# Design review: a minibinder for an SCP domain-containing protein

The target is an SCP domain-containing protein from Alphaproteobacteria.

Target sequence: MRRFTLASAFAQALAAGFAVLASAAHAQGSAYPTPDQRDFLAAHNEARGDAGAPPLVWSDRLERDAMAWARHLAARDLYEHASPDQRRGQGENLWRGPRDQWSVWDKVGFFIEEKRHFRPGNFPDISRTGRWNDVGHYTQIIWPETREVGCAIAYTRAEEVLVCRYWPAGNIWGQRIDARGSRARR

Starting binder sequence: MSAYDRAFERALRDPRFRRALADALREFRRAGNAGDPRAAALILQAAEVMAEVMGVPPGDREEVAQWIALYLSELFDDLDEEGLIDEFLEELR

Computed backbone of the complex, before any changes:
Amino acid sequence: MRRFTLASAFAQALAAGFAVLASAAHAQGSAYPTPDQRDFLAAHNEARGDAGAPPLVWSDRLERDAMAWARHLAARDLYEHASPDQRRGQGENLWRGPRDQWSVWDKVGFFIEEKRHFRPGNFPDISRTGRWNDVGHYTQIIWPETREVGCAIAYTRAEEVLVCRYWPAGNIWGQRIDARGSRARR
Amino acid sequence: MSAYDRAFERALRDPRFRRALADALREFRRAGNAGDPRAAALILQAAEVMAEVMGVPPGDREEVAQWIALYLSELFDDLDEEGLIDEFLEELR
């Protein structure tokens, strides 16, 4: 009884989400995007095109906010979403894994693979599994009202910590989301 | 421990939040997922009570409640996966 506290339950809950919650600042106005910026944006916009959503644009501000959070997580060996005070209006996707194993396209691909469980509906009723977390990275990426993205990777000795930030945030409770090629079952 | 975890622990001292949270968790248990319309509605109601108990100004409550609803549904999923729903409900009594 005393070993299980609400704080203990929270720690376990956050840790249990690690495997799939799963991972730039380049000032707009410089001559060229970095390869990572290009690949992050291209991977997102490929999935959005497949889903029938308008393309995102890269945001240096979101990338800076993503880097700040990624560094915070890496420095403290944590894996958790930023609090609302640190995210005001921004959505967030997280990924953590071994260094030097996965490309940018692979990392975004892990988020996109969730679409196999996606069904159109009113959020959070959008997963065939009954758990919105099984599709929530994907639904944020394709969220129709989201216009901007910025992603950053921080490193530990053994791992990469990826944070992507989105504005406006997706995954809004009660709002409908649909994707081209995904037929709703009533 | 995050600021949300601290806010949640403080909110649990308020009986209105404990009741709203327990109602939401019971309906989540019955439905088997947070996406069930009744479960989703009760989760949002609990989130709104938490925002109020936290002292969030009325003009900001709807936005903050959205973030709290995401937080609570993740908690419920994790409690379910760990087999802890019934134990947690007893603690809310």

All structures and outcomes here came from computation, and none was measured by experiment.

## 1. S2→N/A40→V

In the starting binder, the first parent, S2 only grazed target E80. A40, in helix 3, lay against target P124 and W173 and hydrogen-bonded to W173 through its backbone. Binding was evaluated for S2→N/A40→V, which hurt it in the prediction. The design could not be placed reliably on the target and was dropped. A branched valine may have crowded the space alanine occupied, but the two swaps were not separated.

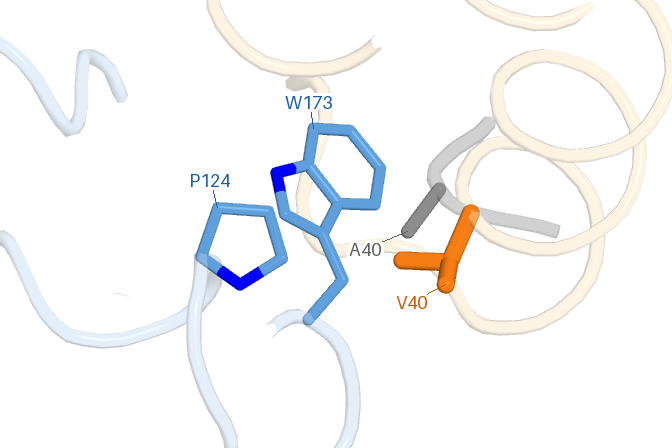
Binder A40→V beside target P124 and W173, with the old side chain gray, the new one orange and target residues blue. Only one of the repeated predictions is pictured each time, with dashes for its possible hydrogen bonds; some don't hold up in repeat predictions, and the text doesn't count them.

## 2. Q66→N

Binder Q66, in helix 4, rested on target W173 and hydrogen-bonded to its backbone. Here Q66→N raised predicted binding. The pose shifted, and N66 bonded to the backbone of both target N171 and W173 while touching I172, though binder W67 left target G89. Asparagine keeps the amide on a shorter arm, which probably suited the exposed backbone of this target loop. This design became the parent.

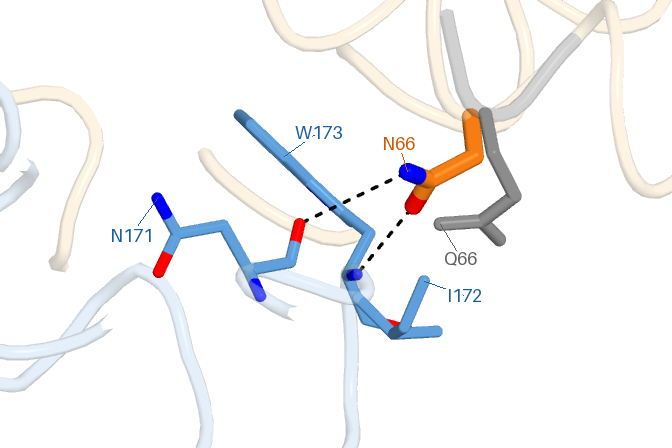
Binder Q66→N with target N171, I172 and W173.

## 3. L44→R

Binder L44, in helix 3, packed against target W173. With L44→R introduced, the modelled affinity for the target fell. R44 still touched W173, but the binder moved: its E74 gained a hydrogen bond to target N133, and its L84 lost target F4. Arginine can lie along an indole ring, yet its charge may have suited this nonpolar spot less well than leucine did. The parent was kept.

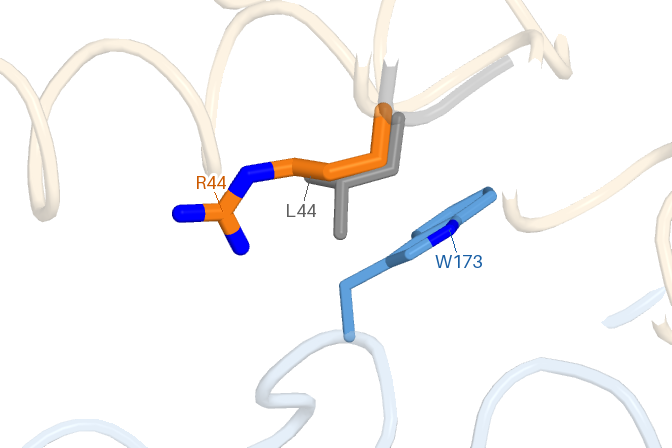
Binder L44→R next to target W173.

## 4. G35→A/W67→D

Binder G35, in a loop, brushed target P124, D125 and G130, while W67, in helix 4, lay across target P84, R87 and A169. Carrying G35→A/W67→D, the design was predicted to be a much stronger binder than the parent.

A35 settled against target D125, and D67 kept the P84 contact while forming a salt bridge with R87. In the shifted pose, binder D60 paired with target R88, V64 met P84, and E74 hydrogen-bonded to N133. Offering an acid to an arginine-bearing patch plausibly helped, although neither swap was tested alone. Both were carried forward in the new parent.

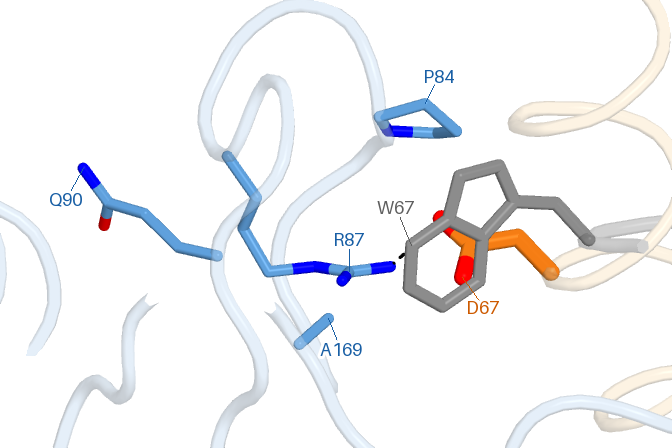
Binder W67→D among target P84, R87, Q90 and A169.

## 5. L70→V

Binder L70, in helix 4, sat against the aromatic target residues F123, W132 and W173. After L70→V, the binder was expected to bind far more loosely. V70 still touched the tryptophans but no longer reached F123. The pose changed, and binder D60 and E74 lost their bonds to target R88 and N133. Valine probably underfilled this site, and its branching near the backbone is also less favorable in a helix. The swap was discarded.

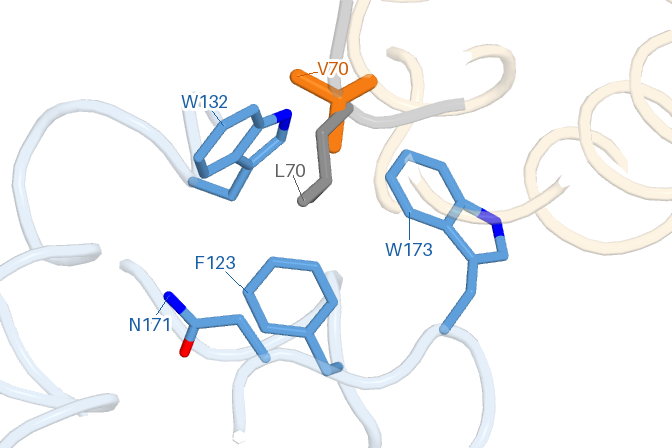
Binder L70→V with target F123, W132, N171 and W173.

## 6. A35→R/L70→I

In the parent, A35 touched target D125, and L70 contacted target F123, W132 and W173. What A35→R/L70→I did to computed binding was weaken it sharply. No dependable pose emerged, and the parent stayed. Isoleucine matches leucine in size but branches like valine, so shape may matter at position 70. The bulky arginine could equally have been responsible, despite the acidic D125 nearby.

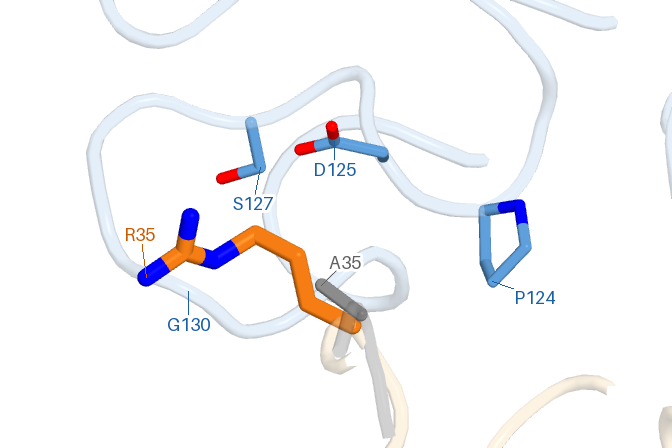
Binder A35→R near target P124, D125, S127 and G130.

## 7. S2→N

In this parent, binder S2 made a backbone hydrogen bond to target E80. Binding was evaluated for S2→N alone, which neither helped nor hurt the prediction. N2 held no consistent target contact, so the bond appeared dispensable. This made A40→V the likelier cause of the loss in design 1, although that design had a different parent. The swap was not adopted.

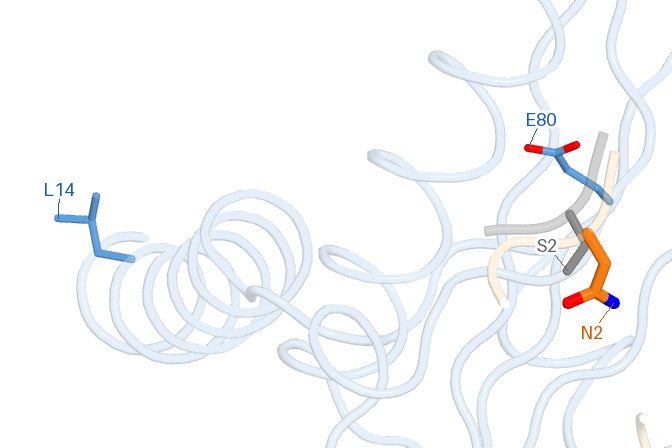
Binder S2→N with target L14 and E80.

## 8. E63→N

Binder E63, in helix 4, hydrogen-bonded to the backbone of target G89. Here E63→N kept predicted binding steady. N63 touched G89 without that bond, and the salt bridge between binder D60 and target R88 disappeared. Neither interaction seemed to contribute much, perhaps because water competes well for exposed polar groups. The parent was unchanged.

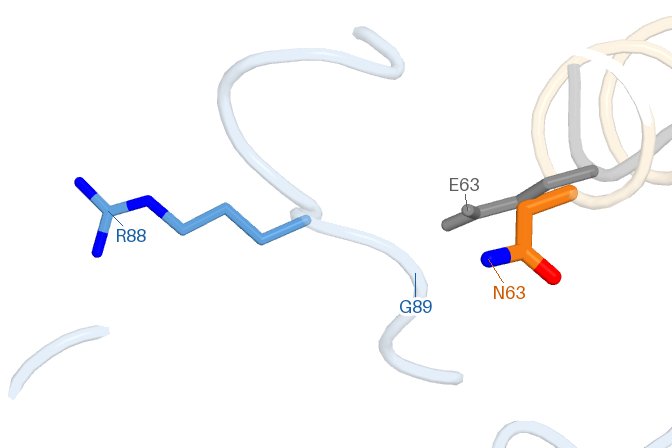
Binder E63→N beside target R88 and G89.

## 9. D78→Y

Binder D78, in helix 4, had no lasting contact with the target. With D78→Y introduced, the computed affinity held steady. Y78 found no stable partner either, while the pose shifted and binder D60 again parted from target R88. An aromatic ring presumably offered little without a surface to cover. The swap was left behind.

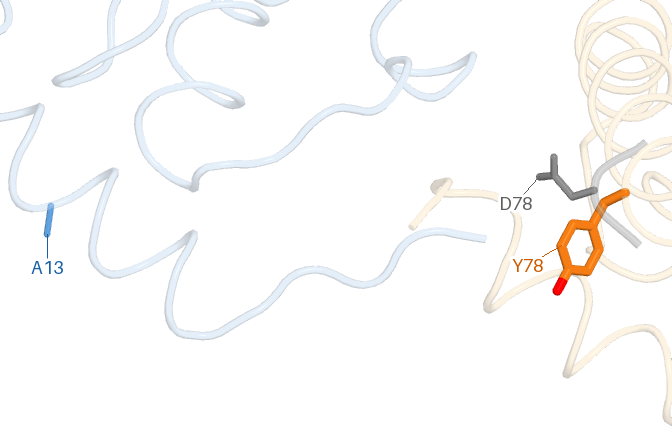
Binder D78→Y with target A13.

## 10. A34→F/I43→E

Binder A34, in a loop, skimmed target P124 and G130, and I43, in helix 3, leaned on target W173. Carrying A34→F/I43→E, the design was predicted to be a far weaker binder than the parent. Its placement on the target was too uncertain to read contacts from. A carboxylate against the tryptophan could have been costly, as could a large ring in place of the small alanine. Neither swap was kept.

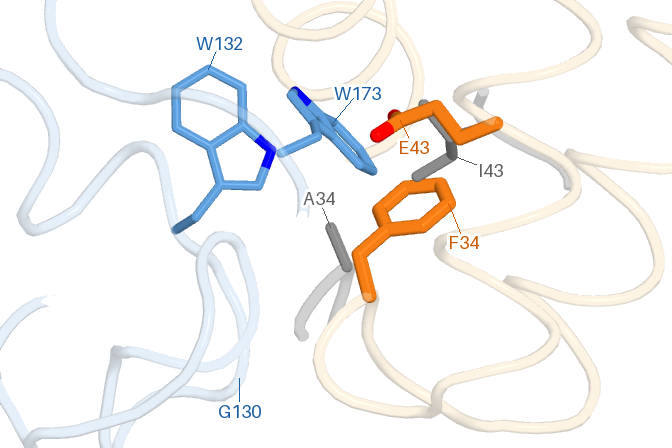
Binder A34→F/I43→E with target G130, W132 and W173.

## 11. D60→L/L70→F

Binder D60 formed the salt bridge with target R88, and L70 lay against target F123, W132 and W173. After D60→L/L70→F, the binder was expected to bind about as before.

L60 made no consistent contact, whereas F70 retained leucine's partners and added target N171. As the pose adjusted, binder P37 took over from A35 at target D125, and binder E74 and D77 lost target N133 and R131, respectively. Position 70 apparently tolerated a larger hydrophobic side chain that still reached F123, though the paired swaps could have offset each other. The parent remained.

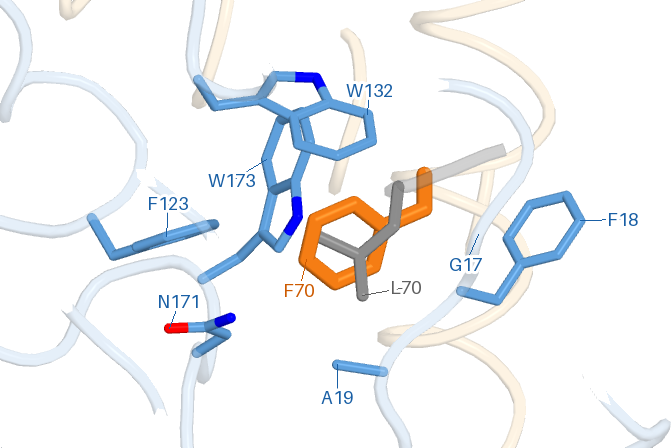
Binder L70→F among target G17, F18, A19, F123, W132, N171 and W173.

## 12. D67→R/E74→Q

Binder D67 touched target P84 and paired with R87, while E74 lay on target W132 and hydrogen-bonded to N133. What D67→R/E74→Q did to modelled binding was weaken it greatly. The design had no trustworthy pose and was set aside. Facing target R87 with another positive charge was the likelier problem, since glutamine can still hydrogen-bond, but the swaps were only tested together.

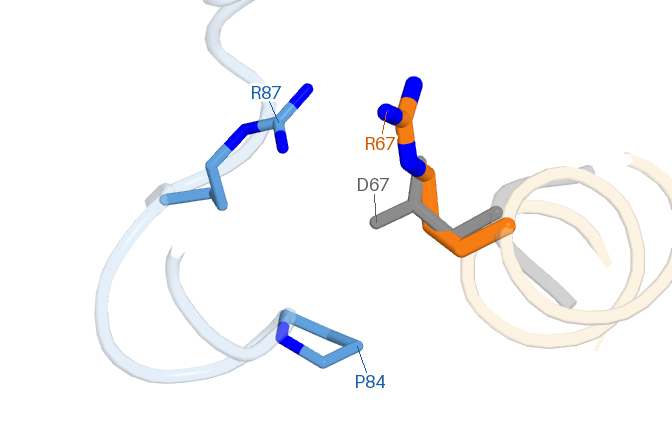
Binder D67→R beside target P84 and R87.

## 13. A3→V/L70→V

Binder A3, in helix 1, touched target S83, and L70 occupied the site formed by target F123, W132 and W173. Binding was evaluated for A3→V/L70→V, which hurt it severely in the prediction. V3 had no stable contact, and V70 kept only W132. The binder shifted, separating its V64 from target P84 and its E74 from N133. L70→V alone had already caused a large loss, so A3→V could not be judged. The parent was retained.

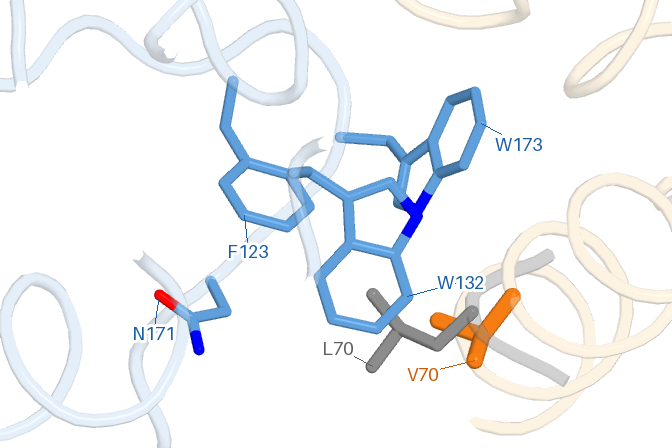
Binder L70→V with target F123, W132, N171 and W173.

## 14. S2→N/I68→Y

The backbone of binder S2 bonded to target E80, while I68, in helix 4, had no regular target partner. Here S2→N/I68→Y raised predicted binding. N2 rested on target E80, Y68 just grazed P84, and the pose shifted, losing the bridge from binder D60 to target R88. Since S2→N alone had been neutral on this parent, the gain probably came from the tyrosine or the combination. These light contacts did not explain it well. This design became the parent.

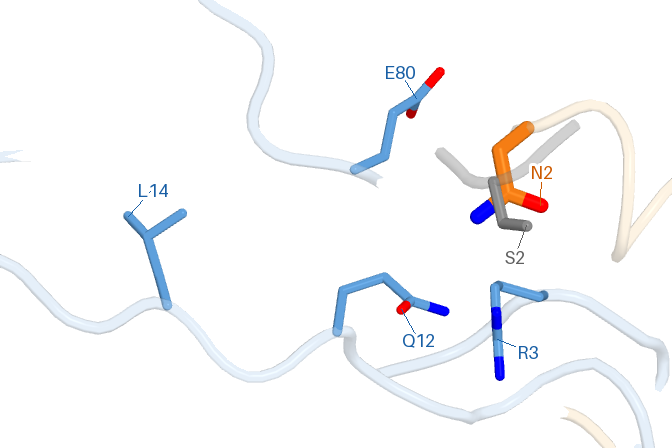
Binder S2→N with target R3, Q12, L14 and E80.

## 15. Y68→A/F88→I

Binder Y68 lightly touched target P84, and F88, in helix 5, packed against target A7 and F10. With Y68→A/F88→I introduced, the predicted affinity fell. Neither replacement held a target contact, and in the altered pose binder Y4 lost its hydrogen bond to the backbone of target A82. Removing aromatic surface probably loosened the fit, though the cost could not be assigned to either position. The parent stood.

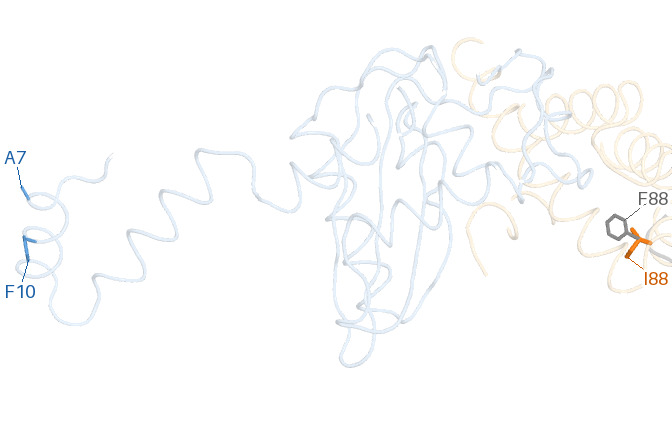
Binder F88→I near target A7 and F10.

## 16. A69→N

Binder A69, in helix 4, sat against target W173. Carrying A69→N, the design was modelled as a much weaker binder than the parent. N69 still touched W173 and the pose moved, but the contacts alone did not account for so large a loss. A bigger, polar side chain may have fitted poorly against the ring, and asparagine also supports a helix less well than alanine. The swap was dropped.

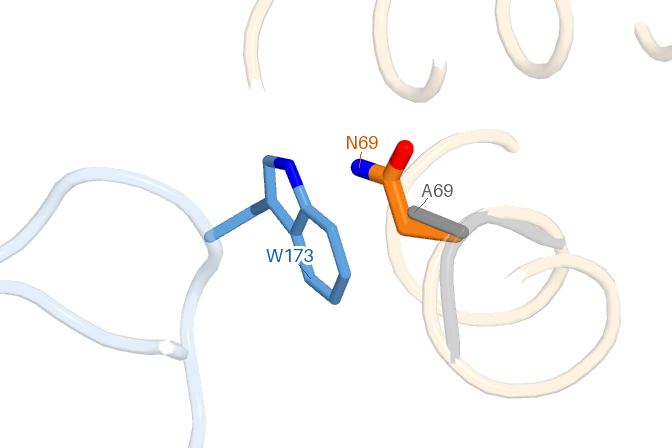
Binder A69→N against target W173.

## The resulting binder

The best design overall was design 14, carrying S2→N/G35→A/Q66→N/W67→D/I68→Y. It was predicted to bind far better than the starting binder, with a confidently modelled interface.

Final binder sequence: MNAYDRAFERALRDPRFRRALADALREFRRAGNAADPRAAALILQAAEVMAEVMGVPPGDREEVANDYALYLSELFDDLDEEGLIDEFLEELR

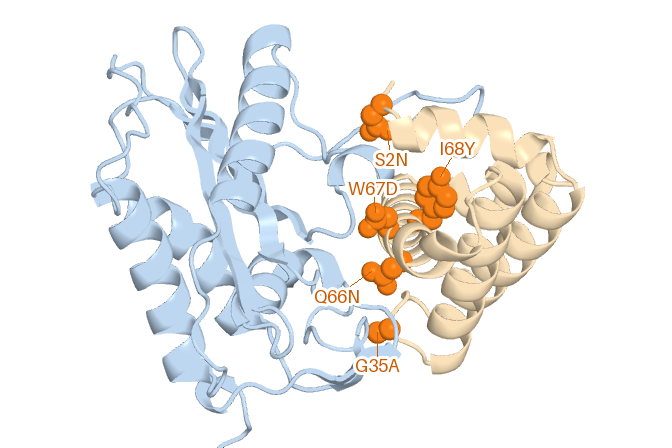
The whole final complex, with the target pale blue, the binder pale orange and side chains that differ from the start as orange spheres.

## What this target wants

The predictions favored nonpolar packing around target W173, supplied by binder A40, I43, L44, A69 and L70. Position 70 did best with a hydrophobic side chain that also reached target F123 and W132: leucine served, and phenylalanine appeared tolerable. Position 69 preferred alanine to asparagine, and position 44 preferred leucine to arginine.

Beside that core, the models favored a short amide at binder 66, bonding to the backbone of target N171 and W173. An acid at 67 facing target R87, together with alanine at 35, accompanied the largest predicted gain. Tyrosine at 68 and phenylalanine at 88, the latter against target A7 and F10, also seemed worth keeping. Binder S73 bonded to target W132 and E81 paired with R131, but neither was varied.

The predictions argued most clearly against valine at binder 70 and against the polar or charged replacements tried at 44 and 69. On evidence from paired swaps only, they also disfavored valine at 40, glutamate at 43, arginine at 67, isoleucine at 70 and bulky residues at 34 and 35. Single swaps at 2, 63 and 78 made little difference, and the salt bridge from binder D60 to target R88 appeared expendable.